A nanobody against a methyltransferase-related protein

Our target is a methylated-DNA-protein-cysteine methyltransferase related protein. The site we are concerned with combines one face of a helix with the loops beside it.

Here is the target sequence: MEKPDSEPGEVPKHAAPSQPTASQTERCTALYAALAQVPAGCVVSYGELAAHAGLGRAARWVGRILSQLPDGTTLPWHRVICAGGRLGLPTGSHAGAEQRCRLRDEGVPVHNDRVDMPRYGWRPTEHSG

And here is the starting nanobody: QVKLEESGGGLVQAGGSLRLSCAASGRTFSIDSMGWFRQTPGKERELVAAISISDGSTHYADSVKGRFTISRDNAKSTVYLQMNSLKPEDTAVYYCAAIDFSGAHVYWGPGTQVTVSS

In silico complex, binder last:
Amino acid sequence: MEKPDSEPGEVPKHAAPSQPTASQTERCTALYAALAQVPAGCVVSYGELAAHAGLGRAARWVGRILSQLPDGTTLPWHRVICAGGRLGLPTGSHAGAEQRCRLRDEGVPVHNDRVDMPRYGWRPTEHSG
Amino acid sequence: QVKLEESGGGLVQAGGSLRLSCAASGRTFSIDSMGWFRQTPGKERELVAAISISDGSTHYADSVKGRFTISRDNAKSTVYLQMNSLKPEDTAVYYCAAIDFSGAHVYWGPGTQVTVSS
């Protein structure tokens, strides 16, 4: 059973030392492009996002990369949640509060730290309209 | 600001070839990776091929391995996708993307249509 760590959302942590390899470049390219496509009004789990990006079972790695995103990012990290619909970021943290606010503004209800995944989960082949 | 512009799309018979080009302009010094994605109506954009700007390493989707080749020019401002042995299943809008890892931004081109007729 996978869950991402409780991340404080105030400031992204400094990333590990830069070590650009072909594998890291390919994975980040795929992840960022997949995340950029998640539409407003939808959510995706860390594992589902990894699968959509062609990365296999990489939910923990996805969570780590998302925790390192800079404050000015245009990537919709707030649309990424734990499997089963649970929000992993605490309500009392700045990032957790921001995530909940942005999801609600996009029409995704959050109740008891959960989203209704059957209703709001991103299904790329079914989100044409 | 990075601007991307694709060219080279069109109509081709199955078994044929096309070469796509993507020219990047603007503040390209921050770009770590460029790639080609494709999208059919009602589906997500899928990665076709990517190339690292720093070391030239490449990655391909399984569906195109052995048929498509991504490359870049010496100045690293333009990337190409050589598409050989085209199949009707390759019909899609092809988008160039440039990815800035540290800034966490994805820049997209407007797309170019590739249609492979049987």

Numbering runs sequentially along each chain and follows no antibody scheme. All structures and outcomes here are computed: a prediction of the interface, not an experiment, decides each verdict.

On the target, the helical part of the site runs from A22 to Q37, one loop spans L69 to L75, and another includes P124. The starting binder meets the helix with S33 of CDR1, S57 and H59 of CDR2, and I99, F101 and V106 of CDR3, while its A104 reaches the loop around target P70. The framework also takes part, with F37 and W108 against target A33, R45 against Q37 and E44 against P124. Each variant is built on the best design so far, which we will call the incumbent, and is compared with it.

We begin with H59M, in CDR2, which is predicted to be beneficial. The histidine lies against target E26 and hydrogen-bonds to it. Methionine gives up the bond but keeps the contact, and elsewhere binder F101 now reaches target P20 and binder H105 reaches target T74. A flexible side chain may let the nanobody settle more comfortably on the helix. This variant becomes the incumbent.

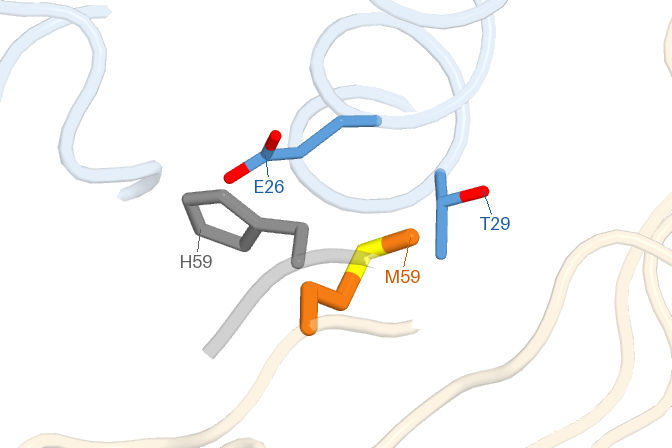
H59M beside target E26 and T29, with the old side chain in gray, the new one in orange and target residues in blue. Each close-up shows one of several predicted models, with close polar atoms joined by dashes; the discussion ignores those that don't recur across predictions.

The next variant pairs S33V in CDR1 with S102E in CDR3, and it ranks far higher. Binder position 33 trades its hydrogen bond to target T29 for a light touch on T25 and T29, and position 102 only grazes target P70 before and after. The new bonds appear elsewhere: the backbone of binder G42 bonds to target T125, and the backbone of binder A104 pairs with that of target T74. The benefit may therefore be indirect, and we cannot credit either mutation alone. Both are carried forward.

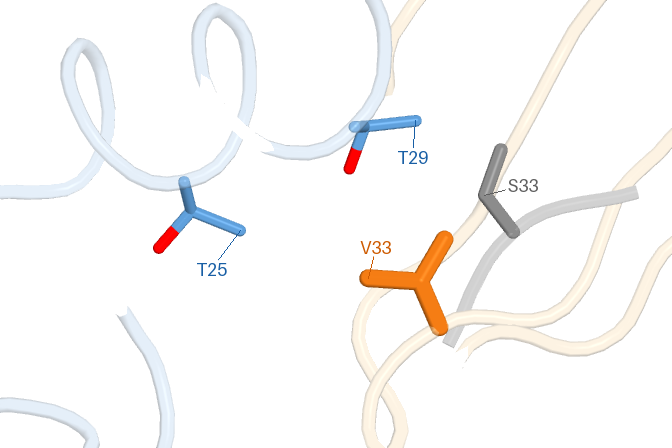
S33V with target T25 and T29.

Now take V33Q together with A104T in CDR3, a pair predicted to be strongly deleterious. The variant cannot be placed reliably on the target, so we have no new contacts to read. In the incumbent, the alanine nestles among target Y32, P70, T73 and L75, where a branched threonine might be cramped. Glutamine could equally be too long beside the helix. We keep the incumbent.

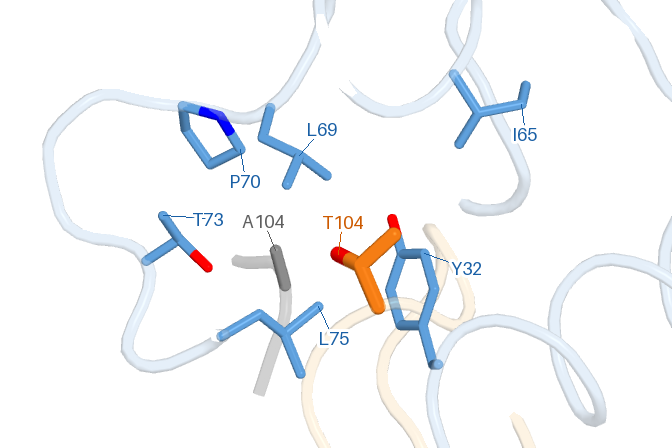
A104T, laid onto the incumbent's pose, with target Y32, I65, L69, P70, T73 and L75.

With I99V and D100N, neighbors in CDR3, the design ranks lower. Isoleucine spans target T29 and Y32, whereas valine, one carbon smaller, reaches only Y32. Position 100 brushes Y32 with either side chain. Further along, binder A104 loses its packing against target T73 and its backbone pairing with T74. Either mutation could be responsible, and neither is kept.

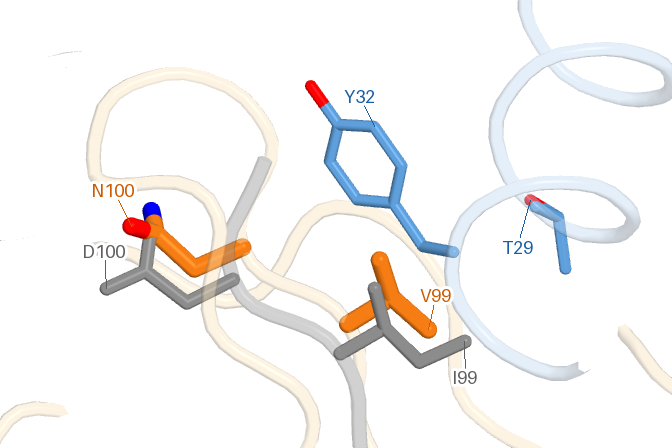
I99V and D100N with target T29 and Y32.

D100S, made alone, is predicted to diminish binding. Serine, like aspartate, has only marginal contact with target Y32. Yet the backbone of binder F101 loses its hydrogen bond to Y32, and binder A104 is no longer paired with target T74. A reasonable inference is that the aspartate helps shape CDR3 so that other residues can bond. The incumbent stands.

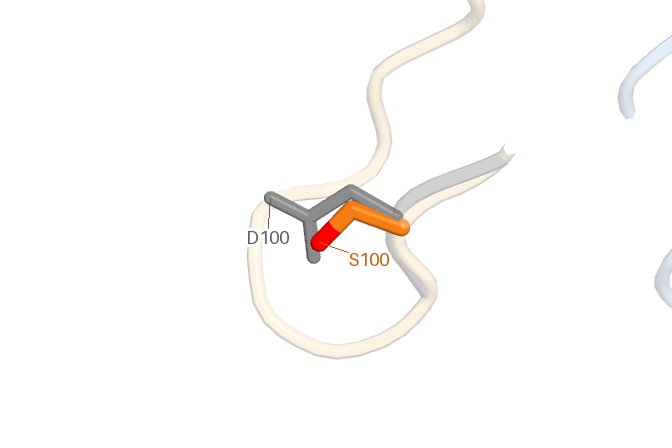
D100S, with no target residue near enough to be drawn.

One residue along, F101L is predicted to be neutral. Phenylalanine covers target T25, C28 and Y32, and leucine retains C28 and Y32 along with the backbone hydrogen bond to Y32. Binder I99 slips off Y32, binder A104 stops packing against T73, and the bond from binder G42 to T125 disappears, all at no evident cost. Leucine seems to supply enough hydrophobic surface without a ring, but with nothing gained, F101 stays.

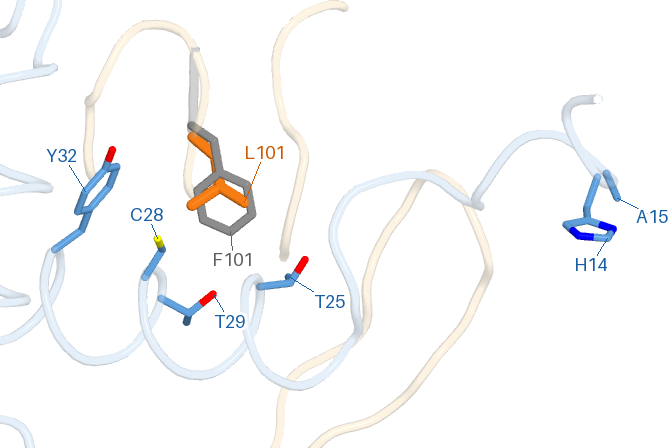
F101L with target H14, A15, T25, C28, T29 and Y32.

What about A104W? It is expected to reduce affinity sharply. Tryptophan still touches target Y32 and P70 and adds Q68 and L69, but it gives up packing with T73 and L75. The backbone bond to T73 survives while the pairing with T74 does not, and binder H105 also comes away from T73. The large ring appears to prop the two loops apart, and the mutation is dropped.

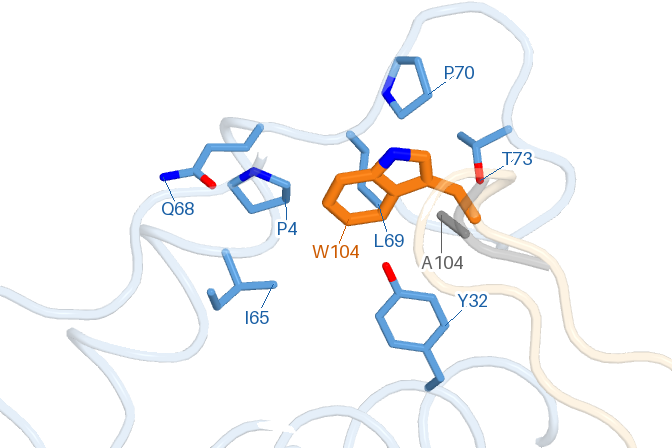
A104W with target P4, Y32, I65, Q68, L69, P70 and T73.

M59H puts the original CDR2 residue back into the incumbent, and it ranks lower. Histidine recovers its hydrogen bond to target E26, but methionine by now rests on both E26 and T29, and the T29 contact is forfeited. So the comparison agrees in two backgrounds, and M59 stays. A bond to a surface glutamate has to compete with water, which may be why nonpolar packing does better here.

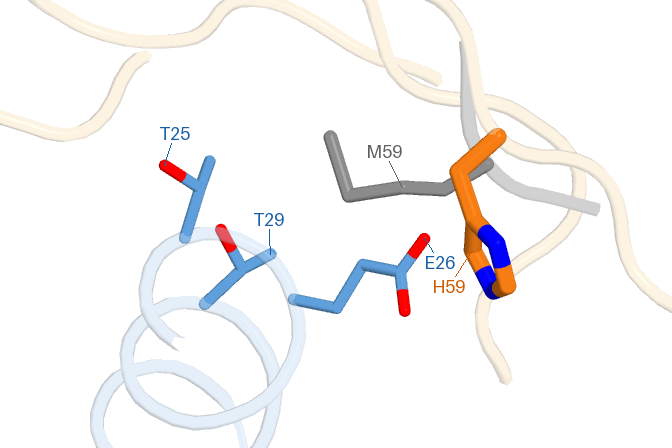
M59H with target T25, E26 and T29.

Back in CDR3, H105L is predicted to diminish binding greatly. Histidine lies along target T73 and T74 and hydrogen-bonds to T74. Leucine touches the same threonines but has no polar group for that bond, and binder A104 loses contact with target L75. This stretch of the target seems to call for a polar partner, so we retain the histidine.

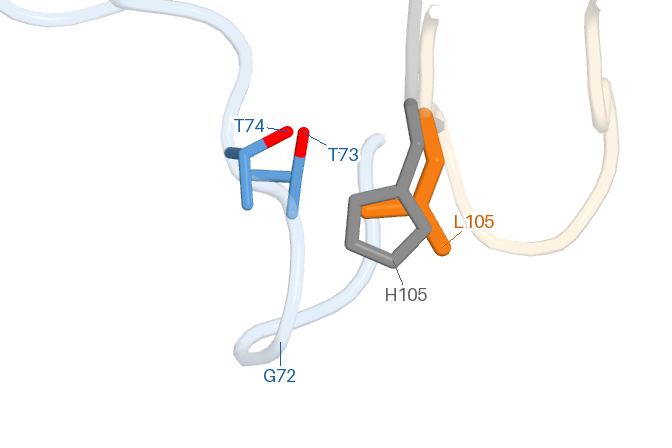
H105L with target G72, T73 and T74.

The variant carrying I99T ranks far below the incumbent. Its position on the target is too uncertain for us to describe contacts. Threonine is branched like isoleucine, but it is smaller and would bring a hydroxyl to the spot where a hydrocarbon meets target T29 and Y32. That plausibly undermines a central hydrophobic patch. I99 remains.

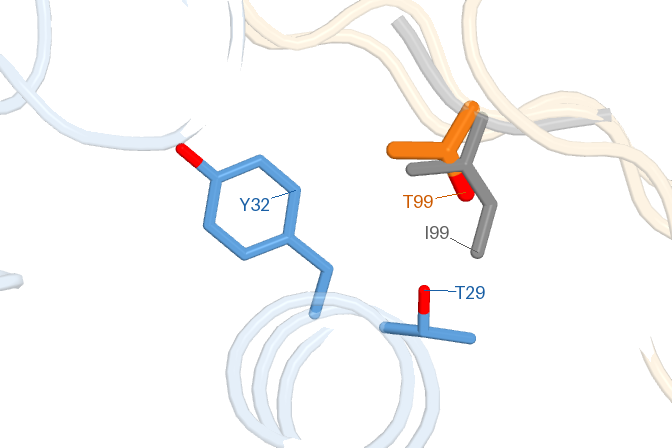
I99T, laid onto the incumbent's pose, with target T29 and Y32.

Next comes H105Y, which is predicted to be highly deleterious. Tyrosine keeps contact with target T74 but does not hydrogen-bond to it, and neither it nor binder A104 packs against T73 any longer. Its hydroxyl probably sits too far out to stand in for a histidine nitrogen. Both replacements at this position lose the same bond, and again the incumbent holds.

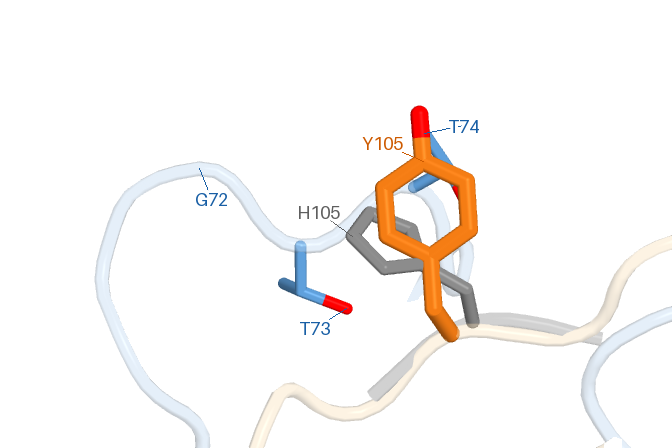
H105Y with target G72, T73 and T74.

For A104M, the expectation is a large drop in affinity. Methionine retains target Y32, P70 and L75 and adds L69. Like tryptophan, it keeps the backbone bond to T73 while losing the packing there and the pairing with T74. The bond from binder G42 to target T125 goes too. Even a flexible side chain seems too bulky where the backbones meet, and the variant is set aside.

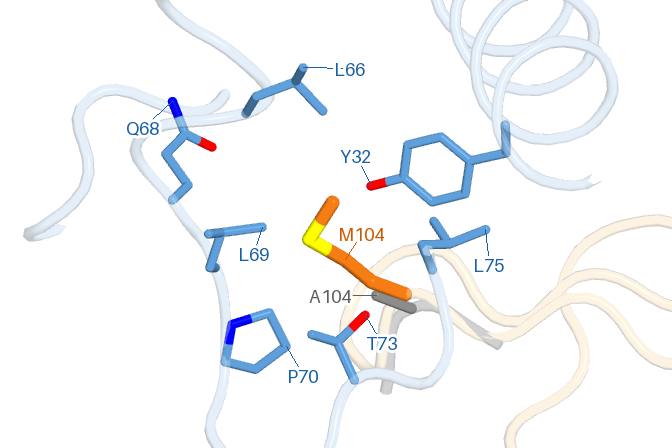
A104M with target Y32, L66, Q68, L69, P70, T73 and L75.

D100R reverses a charge in CDR3 and ranks much lower. The aspartate at least skims target Y32, while arginine finds no lasting partner on the target. Y32 also loses its packing with binder I99 and its bond to the binder F101 backbone, and binder G42 lets go of target T125. Once more, the damage is among other residues, which fits a role for D100 in shaping the loop. We keep the aspartate.

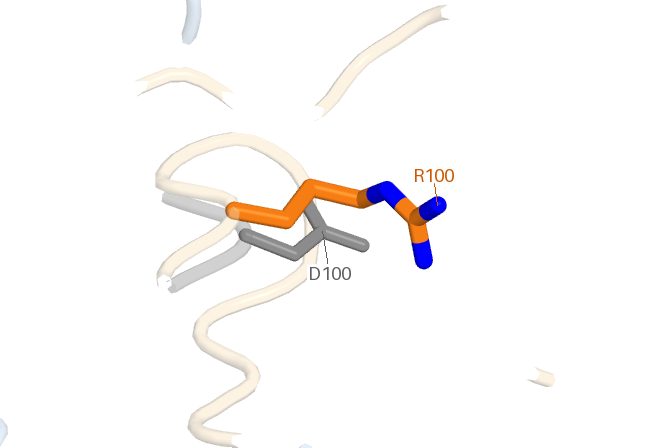
D100R, with no target residue close enough to appear.

Combining D100N with F101I is predicted to diminish binding substantially. The mutated residues' own contacts do not explain it: asparagine still grazes target Y32, and isoleucine keeps T25, C28, Y32 and the backbone bond. Elsewhere, binder G42 loses target T125, and binder A104 loses its T73 packing and T74 pairing, just as in the earlier variant containing D100N. That casts suspicion on the asparagine without isolating it. Neither mutation goes forward.

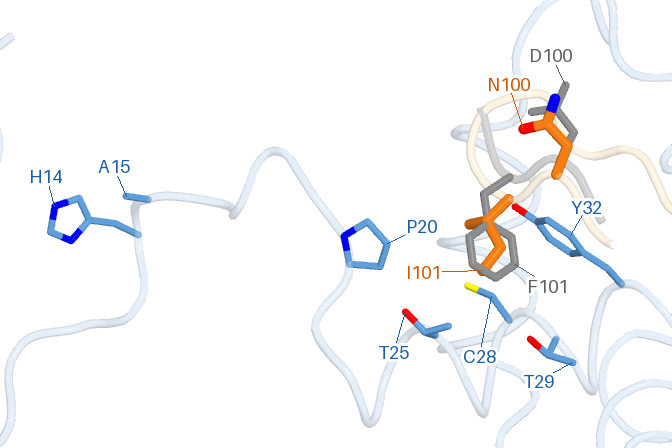
F101I and D100N with target H14, A15, P20, T25, C28, T29 and Y32.

Now consider S54G in CDR2 with A104G in CDR3, a pair expected to enhance affinity. Position 54 has no persistent contact with the target in either form. Glycine at 104 gives up the alanine's packing, but its backbone keeps the bonds to target T73 and T74 and now also pairs with the backbone of L75. The bond from binder G42 to target T125 is lost. Removing the side chain may let the loops lie closer, although we cannot exclude a contribution from S54G. Both mutations are kept.

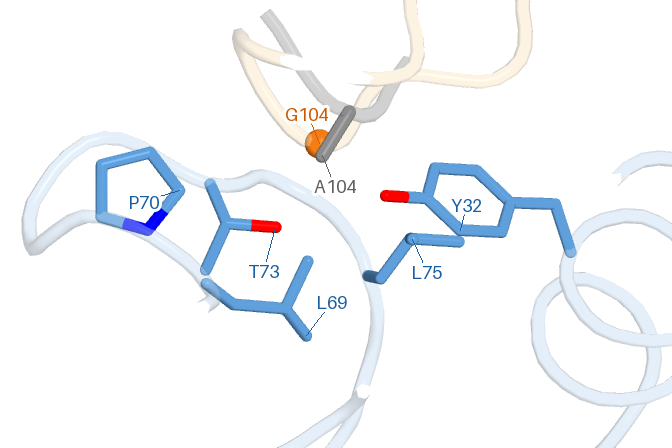
A104G with target Y32, L69, P70, T73 and L75.

That variant is the best overall. It carries S33V, S54G, H59M, S102E and A104G, it ranks far above the starting nanobody, and its interface is predicted with confidence.

Here is its sequence: QVKLEESGGGLVQAGGSLRLSCAASGRTFSIDVMGWFRQTPGKERELVAAISIGDGSTMYADSVKGRFTISRDNAKSTVYLQMNSLKPEDTAVYYCAAIDFEGGHVYWGPGTQVTVSS

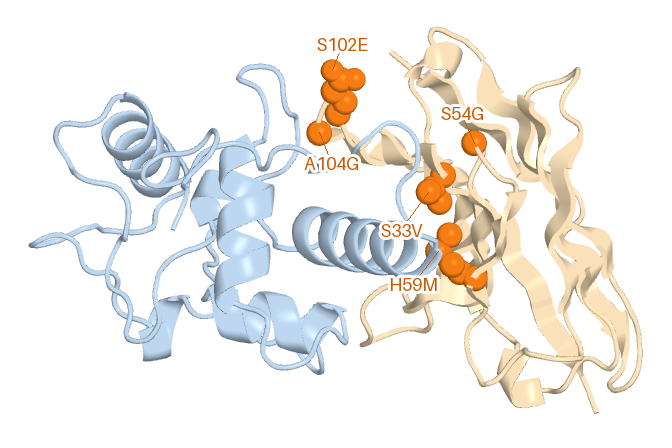
The whole final complex, with the target in pale blue, the binder in pale orange and the side chains that differ from the start as orange spheres.

So what does this target want from a binder? Along its helix, the predictions favor hydrophobic side chains: binder M59 over target E26 and T29, I99 across T29 and Y32, and F101 over T25, C28, T29 and Y32, with leucine about as good at 101. Binder V106 and framework F37, E44 and R45 complete the modelled interface, though no variant tests them. At the target loop from T73 to L75, the predictions favor close backbone pairing, with a tiny residue at binder 104 and a hydrogen-bonding histidine at 105. They also favor aspartate at binder 100, apparently as a support for CDR3. Binder V33 with E102, and G54 with G104, are supported only as pairs.

The changes to avoid, on these predictions, are bulk at binder 104, leucine or tyrosine at 105, a smaller or polar residue at 99, histidine at 59, and replacing D100 merely because it has so little contact with the target.